Biochemist: The target is mitochondrial Protein preY from Peronosporaceae.

Target sequence: MSSLRGALRPALRALQSSTTSSAPLTLRSMSSASSSRFDRSAKLADESIMEHLVCPISKHPLRYDAERGSLVCDEINVEYPIWQGIPMLVPSEGRIINNDQH

Starting minibinder: MEKLVRMFVFLSEELVEVYKESKKEFEEDLEEFGKVMENLIRLLAKEESEKMQDLFFIIENYYYALKNTKSLKVIASFIKKMVKQLKEVLN

Predicted complex (target, then binder):
Amino acid sequence: MSSLRGALRPALRALQSSTTSSAPLTLRSMSSASSSRFDRSAKLADESIMEHLVCPISKHPLRYDAERGSLVCDEINVEYPIWQGIPMLVPSEGRIINNDQH
Amino acid sequence: MEKLVRMFVFLSEELVEVYKESKKEFEEDLEEFGKVMENLIRLLAKEESEKMQDLFFIIENYYYALKNTKSLKVIASFIKKMVKQLKEVLN
């Protein structure tokens, strides 16, 4: 099937018109309350993507912690879950890491 | 609402084809694509059915993944994966 190459942006604008909402995206504050989406056995499908990712909040690099099954932003001590091999970089899904070894 | 998501899936597939032809055009089209994702997230957040909540979860997760990725190649790969997952829910 041929691409909509020259018409993609007009088609995207038409869809945007059909879906336009005046409400802003609401970002929820992070909480120390755990999210049910964290799973210690979760694995990142492709670890090579790590060099291309940033923390959604701090914009600092992320570290993949395979033992925790999560991506960690050491700058703000927050971790993000992995879902079906893809990082969940949603700010509201972030969990503050509480470590007794502080 | 399902009809809008099916149109979004179609346009997402076309966007992946744009990546194969021109990285510059892909990057430019991504700006408008992101706005569409934002609008769909807002609309789907109001839906209560399990199917619509599944679509919401997928689109929101990929929206933030795309937003926090600095490589067009990785962005294109994520869009391809998002399309597959959305189709599974829609079928």

Structural biologist: All the structures and outcomes here are computed, and none has been checked by experiment.

Biochemist: The first trial is V36→A, in the binder's second helix. What happens?

Structural biologist: It is predicted to be deleterious. The valine rests against L12, L15 and Q16 on a target helix, whereas alanine reaches only L15. The smaller side chain probably leaves this largely hydrophobic patch underfilled. We keep the starting design.

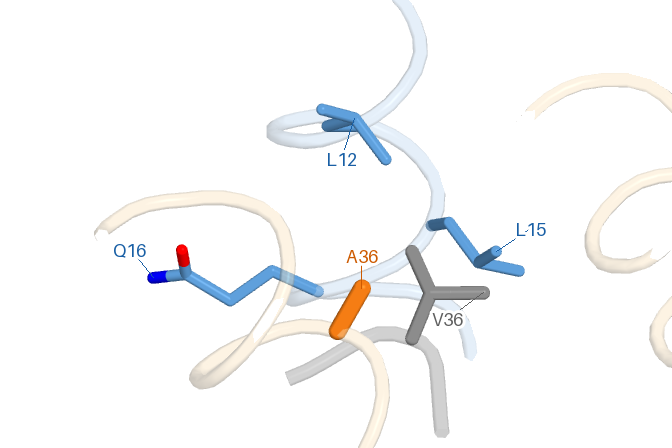
V36→A near target L12, L15 and Q16, with the old side chain in gray, the new one in orange and target residues in blue. Each close-up shows one of several predicted models, with close polar atoms joined by dashes; a bond that most other predictions lack is treated as absent in the text.

Biochemist: What about S22→W, in a binder loop, together with E38→W in helix 2?

Structural biologist: The pair is predicted to be neutral and is not kept. W22 lies against target R5, which serine only grazes, but W38 gives up glutamate's faint touch on target L25 and finds no lasting partner. Binder E21 also loses some contact with R5, so the added bulk may simply trade one contact for another.

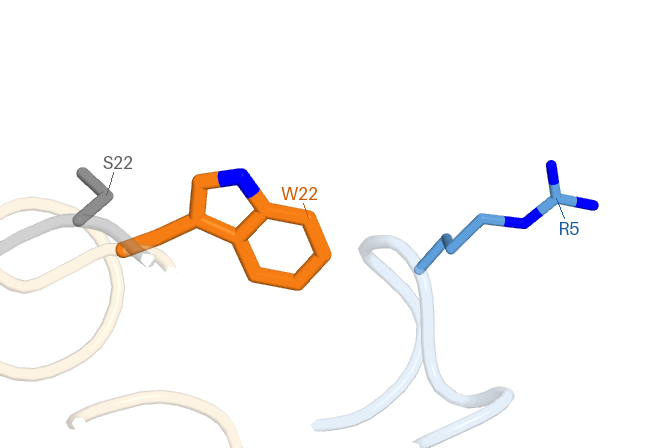
S22→W beside target R5.

Biochemist: And N68→W, in helix 3?

Structural biologist: That swap is predicted to be deleterious, so asparagine stays. Both residues make a backbone hydrogen bond with target V54 and sit against V54 and P56. Tryptophan adds contact with target K59 and L89, but loses the hydrogen bond to K59. I infer that a compact polar group suits this spot better than a broad ring.

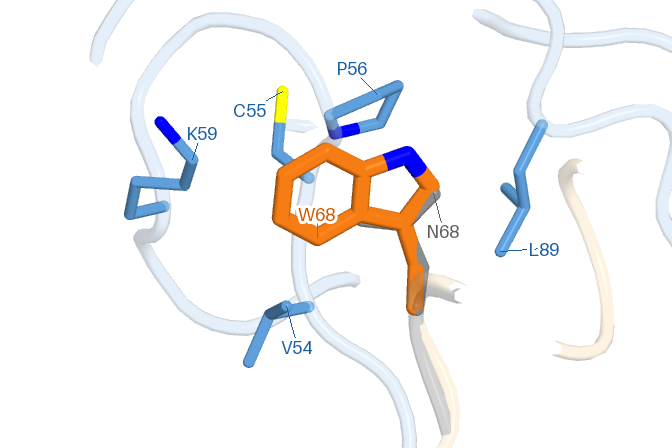
N68→W among target V54, P56, K59 and L89.

Biochemist: The next trial combines L43→T in helix 2 with Y63→D in helix 3.

Structural biologist: Together they are predicted to be strongly deleterious, and both are dropped. Originally L43 touches target T19 and Y63 touches target L25. The variant cannot be placed reliably on the target, so there are no new contacts to read. Losing hydrophobic surface is a plausible cause, but I can't assign it to either swap.

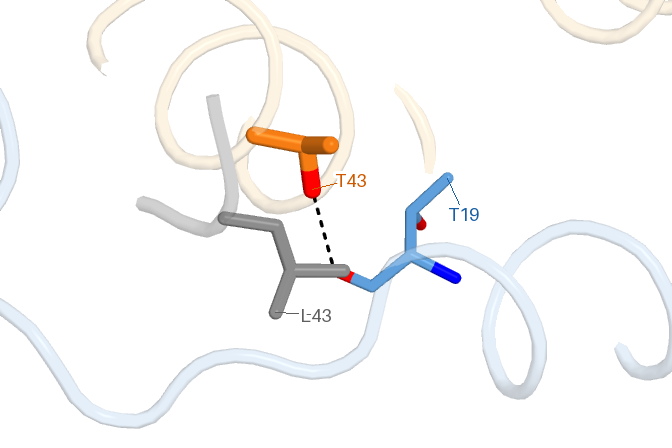
L43→T next to target T19.

Biochemist: How does N61→M fare, in helix 3?

Structural biologist: It is predicted to be beneficial. Asparagine meets only target M88, while methionine spreads across W83, I86, M88 and V90, and binder F78 gains contact with target P87. A flexible nonpolar chain seems well matched to this greasy stretch, even though binder E21 loses its salt bridge to target R5. This becomes the best design so far.

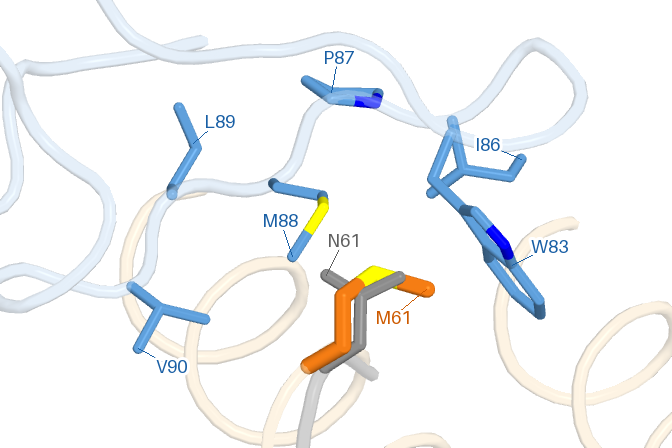
N61→M with target W83, I86, M88 and V90.

Biochemist: On that background, what does E14→M do in helix 1?

Structural biologist: The prediction is neutral. In this model the glutamate only brushes target L4 and L8, and methionine settles against both. That looks like a sensible hydrophobic match, but it brings no clear gain, and E14 stays.

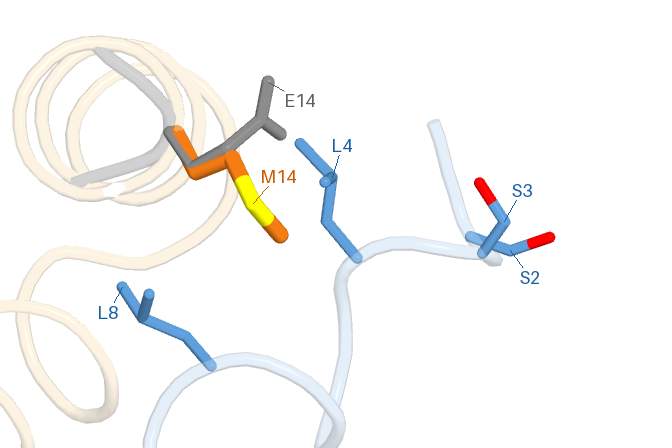
E14→M near target L4 and L8.

Biochemist: Suppose we pair L43→M in helix 2 with F57→Y in helix 3?

Structural biologist: A strongly deleterious result is predicted, and neither is kept. M43 touches target T19 just as leucine does. F57 lies against target R37, W83 and M88, whereas tyrosine retains R37, leaves W83 and M88, and hydrogen-bonds to the backbone of target M30. Binder M61 also loses target V90. The hydroxyl may draw the ring off its hydrophobic patch, though this trial doesn't separate the swaps.

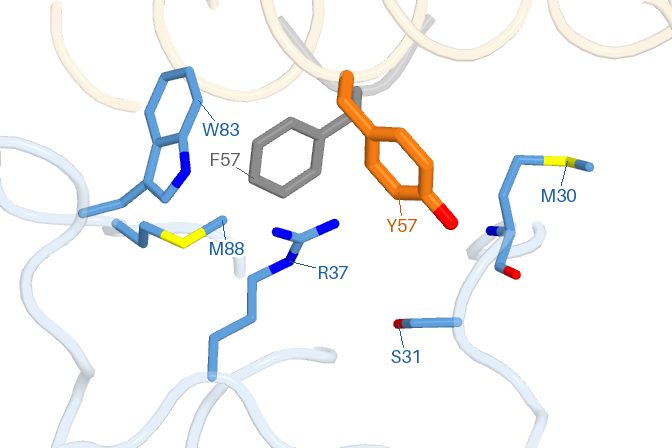
F57→Y with target M30, R37, W83 and M88.

Biochemist: What comes of E32→D, in helix 2?

Structural biologist: This one is predicted to be neutral. Aspartate preserves the contact with target L12 and forms a salt bridge with target R13, while binder D29 loses touch with target L8. Either acid seems acceptable beside this arginine-bearing helix, and we stay with glutamate.

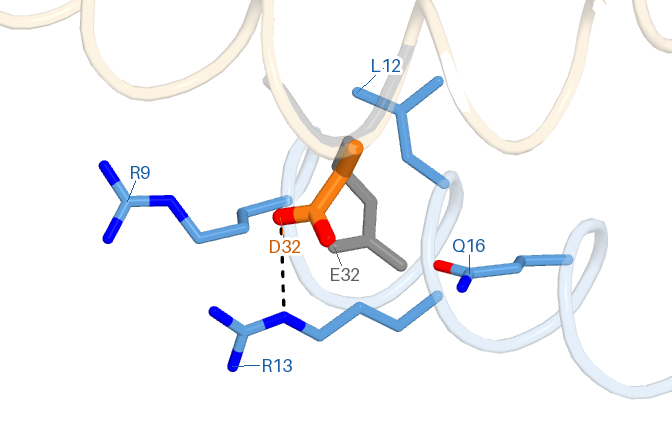
E32→D near target R9, L12 and R13.

Biochemist: And E47→M, in the loop after helix 2?

Structural biologist: Also predicted to be neutral. Glutamate scarcely reaches target M30, and methionine has no consistent partner. The position is probably too peripheral for this swap to matter, so the best design so far is unchanged.

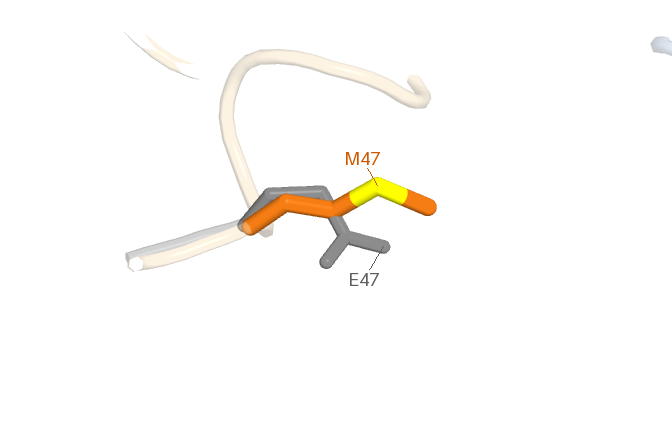
E47→M, with no target residue close enough to be drawn.

Biochemist: Now take E32→Y in helix 2 along with M61→Y in helix 3.

Structural biologist: The combination is predicted to be severely deleterious and is discarded. Beforehand, E32 touches target L12, and M61 covers target W83, I86, M88 and V90. Afterward, no trustworthy arrangement of the complex emerges. A rigid ring could crowd either site, but I can't tell whether one or both are responsible.

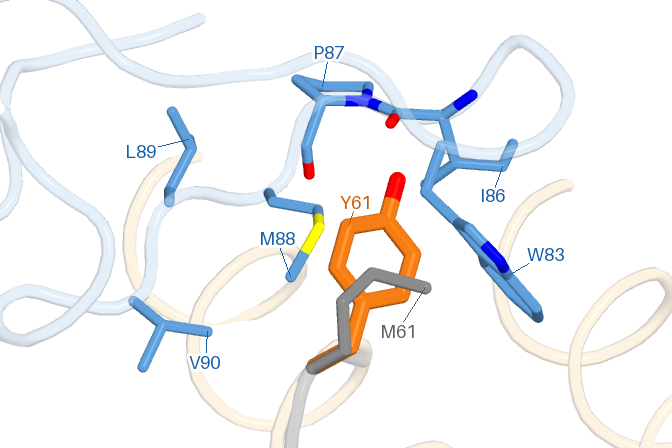
M61→Y laid onto the earlier design's pose, with target W83, I86, M88 and V90.

Biochemist: What about L4→F in the binder's first helix, plus D29→S in its second?

Structural biologist: They are predicted to be beneficial, and both enter the best design so far. Phenylalanine keeps leucine's contact with target T19 and extends to S18. Serine gives up aspartate's salt bridge to target R9 and only skims L8, but binder E32 now pairs with R9 and binder V18 meets L8. The larger ring may help, as may the rearrangement around R9, so the credit belongs to the pair.

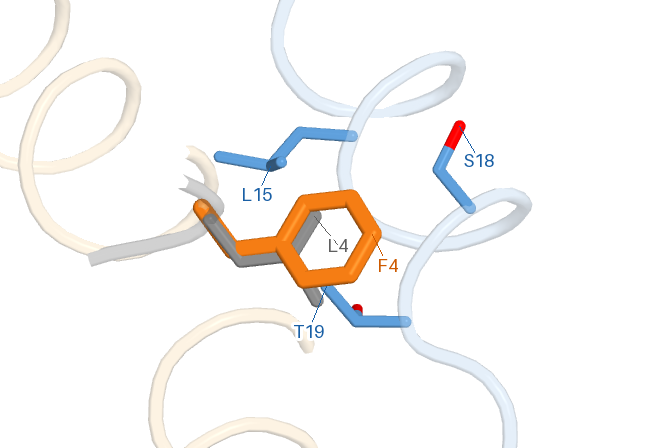
L4→F beside target L15, S18 and T19.

Biochemist: With those in place, the next trial returns to E14→M.

Structural biologist: It is again predicted to be neutral. Here the glutamate touches target L4 and hydrogen-bonds to its backbone. Methionine exchanges that bond for contact with target L8 while staying against L4. The trade appears even, and we don't take it forward.

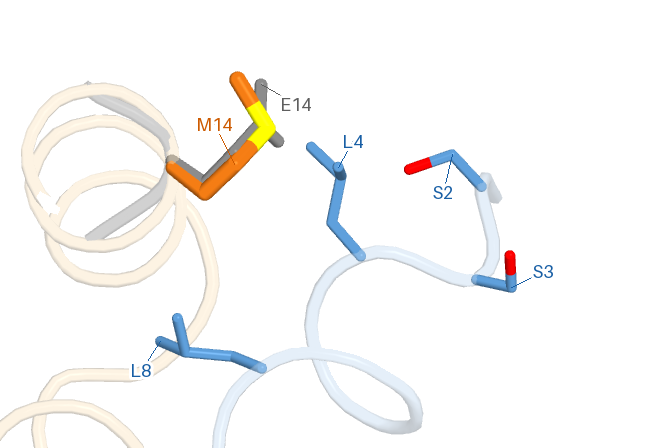
E14→M on the updated binder, near target L4 and L8.

Biochemist: How about A65→N, in helix 3?

Structural biologist: That is predicted to be beneficial. Alanine hardly reaches target P87 and L89, but asparagine hydrogen-bonds to the backbone of both and rests against L89. Its amide probably satisfies exposed backbone groups in this otherwise hydrophobic loop. Binder M61 slips off target I86 and binder Y64 off L89, yet the variant becomes the best design so far.

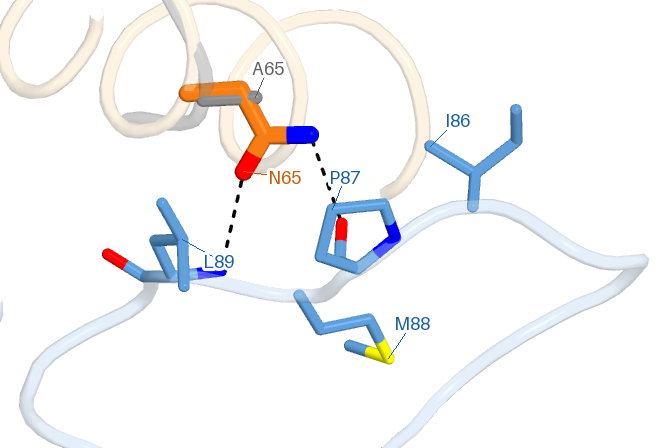
A65→N alongside target P87 and L89.

Biochemist: What does E14→Q do in helix 1?

Structural biologist: Its predicted effect is neutral. Glutamine sits against target L4 as glutamate does. Taken with the methionine trials, this suggests that a negative charge is unimportant at position 14. The swap is not kept.

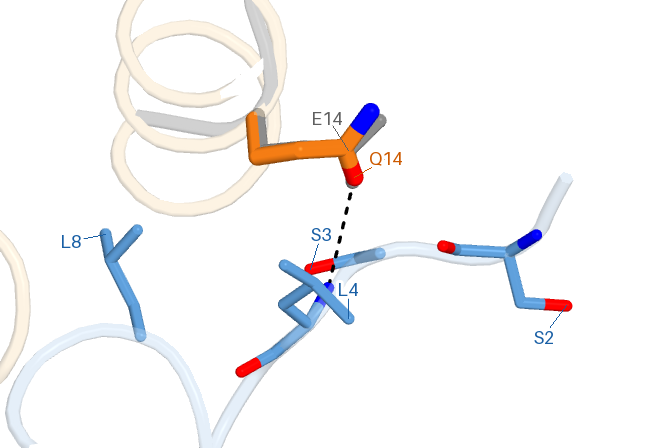
E14→Q near target S3, L4 and L8.

Biochemist: And N65→G, in helix 3?

Structural biologist: It is predicted to be strongly deleterious, so N65 stays. The hydrogen bonds to the backbone of target P87 and L89 disappear, and glycine makes no lasting contact. Binder M61 regains target I86, which doesn't compensate. This supports a role for the amide, although glycine may also loosen the binder's helix.

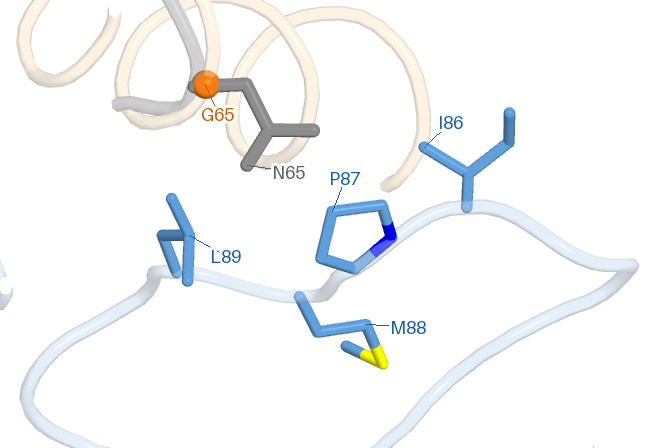
N65→G alongside target P87 and L89.

Biochemist: Next is E28→D, in helix 2.

Structural biologist: A neutral outcome is predicted. Glutamate forms a salt bridge with target R9, while the shorter aspartate variant engages R9 by a hydrogen bond involving backbone. That particular salt bridge seems dispensable, perhaps because binder E32 also pairs with R9. We retain E28.

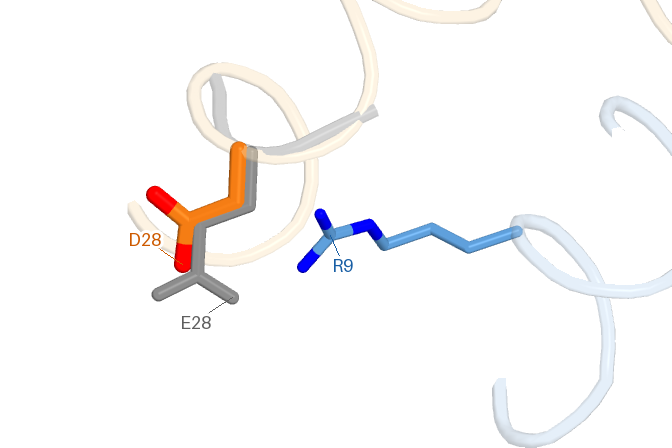
E28→D beside target R9.

Biochemist: What happens with F33→A, in the same helix?

Structural biologist: The swap is predicted to be neutral and is left out. Alanine still touches target L12, as phenylalanine does, while binder F4 gains target L15 and binder S29 gains target L8. Small adjustments may make up for the missing ring, which appears less necessary than its size would suggest.

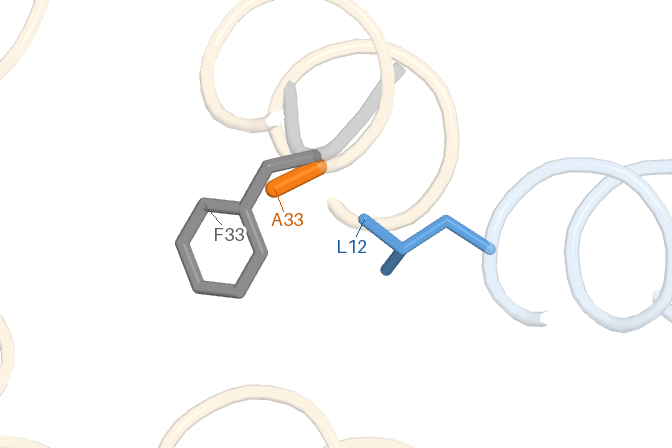
F33→A beside target L12.

Biochemist: And E25→H together with I41→P, both in helix 2?

Structural biologist: That pair is predicted to be deleterious, and neither is adopted. E25 touches target R5 and I41 touches target L25, but neither replacement holds a contact. Binder N39 also loses its hydrogen bonds to target T19 and the Q16 backbone. Proline could distort the helix near N39, though the histidine may contribute too.

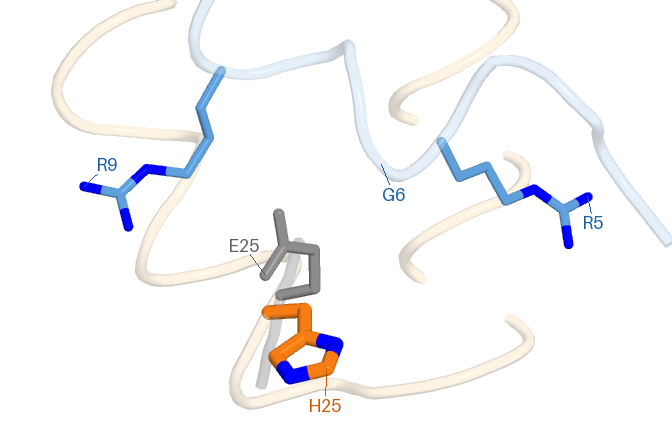
E25→H near target R5, G6 and R9.

Biochemist: What about M61→I, in helix 3?

Structural biologist: It is predicted to be neutral. Isoleucine holds on to target W83 and M88 but misses V90, and binder N65 and K81 lose some contact with the same target loop. A branched aliphatic side chain apparently serves about as well here. Methionine remains.

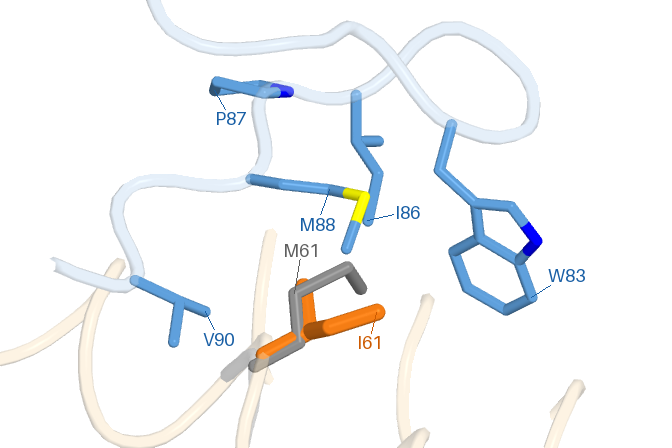
M61→I with target W83, M88 and V90.

Biochemist: Which design comes out best overall?

Structural biologist: The one carrying L4→F, D29→S, N61→M and A65→N. It is predicted to be far better than the start, with a confidently modelled interface.

Final sequence: MEKFVRMFVFLSEELVEVYKESKKEFEESLEEFGKVMENLIRLLAKEESEKMQDLFFIIEMYYYNLKNTKSLKVIASFIKKMVKQLKEVLN

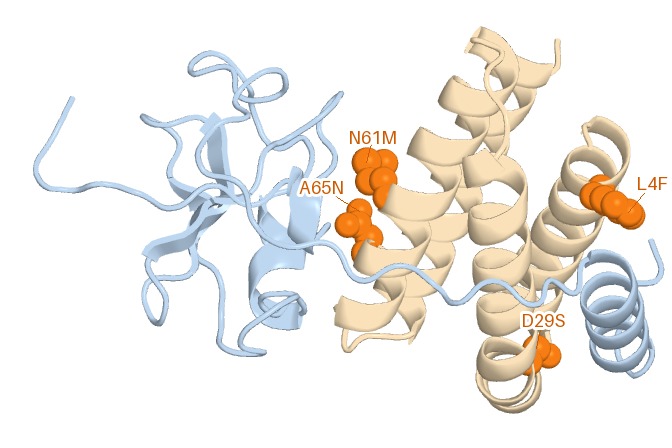
The whole final complex, with the target in pale blue, the binder in pale orange and side chains that differ from the start as orange spheres.

Biochemist: So what does this target want from a binder?

Structural biologist: The predictions favor covering two regions. At the target's loop from W83 to V90, they favor a nonpolar side chain, methionine or isoleucine, at binder position 61, and asparagine at 65 to hydrogen-bond with the backbone. Binder F57 adds hydrophobic cover there, and nearby N68 is preferred over tryptophan, probably for its bond to target K59.

Along the target's helix from L8 to T19, they favor valine over alanine at binder position 36, and F4 together with S29. Binder L11 lies against the leucines and N39 hydrogen-bonds to T19, though neither is varied. Acids at binder positions 28 and 32 complement target R9 and R13, and either length is tolerated. Positions 14, 33 and 47 accept the swaps tried without gain.

The predictions argue against glycine at 65 and against adding bulk merely to gain contacts. They also disfavor the combinations T43 with D63, M43 with Y57, Y32 with Y61, and H25 with P41, although the individual effects within each pair remain unresolved.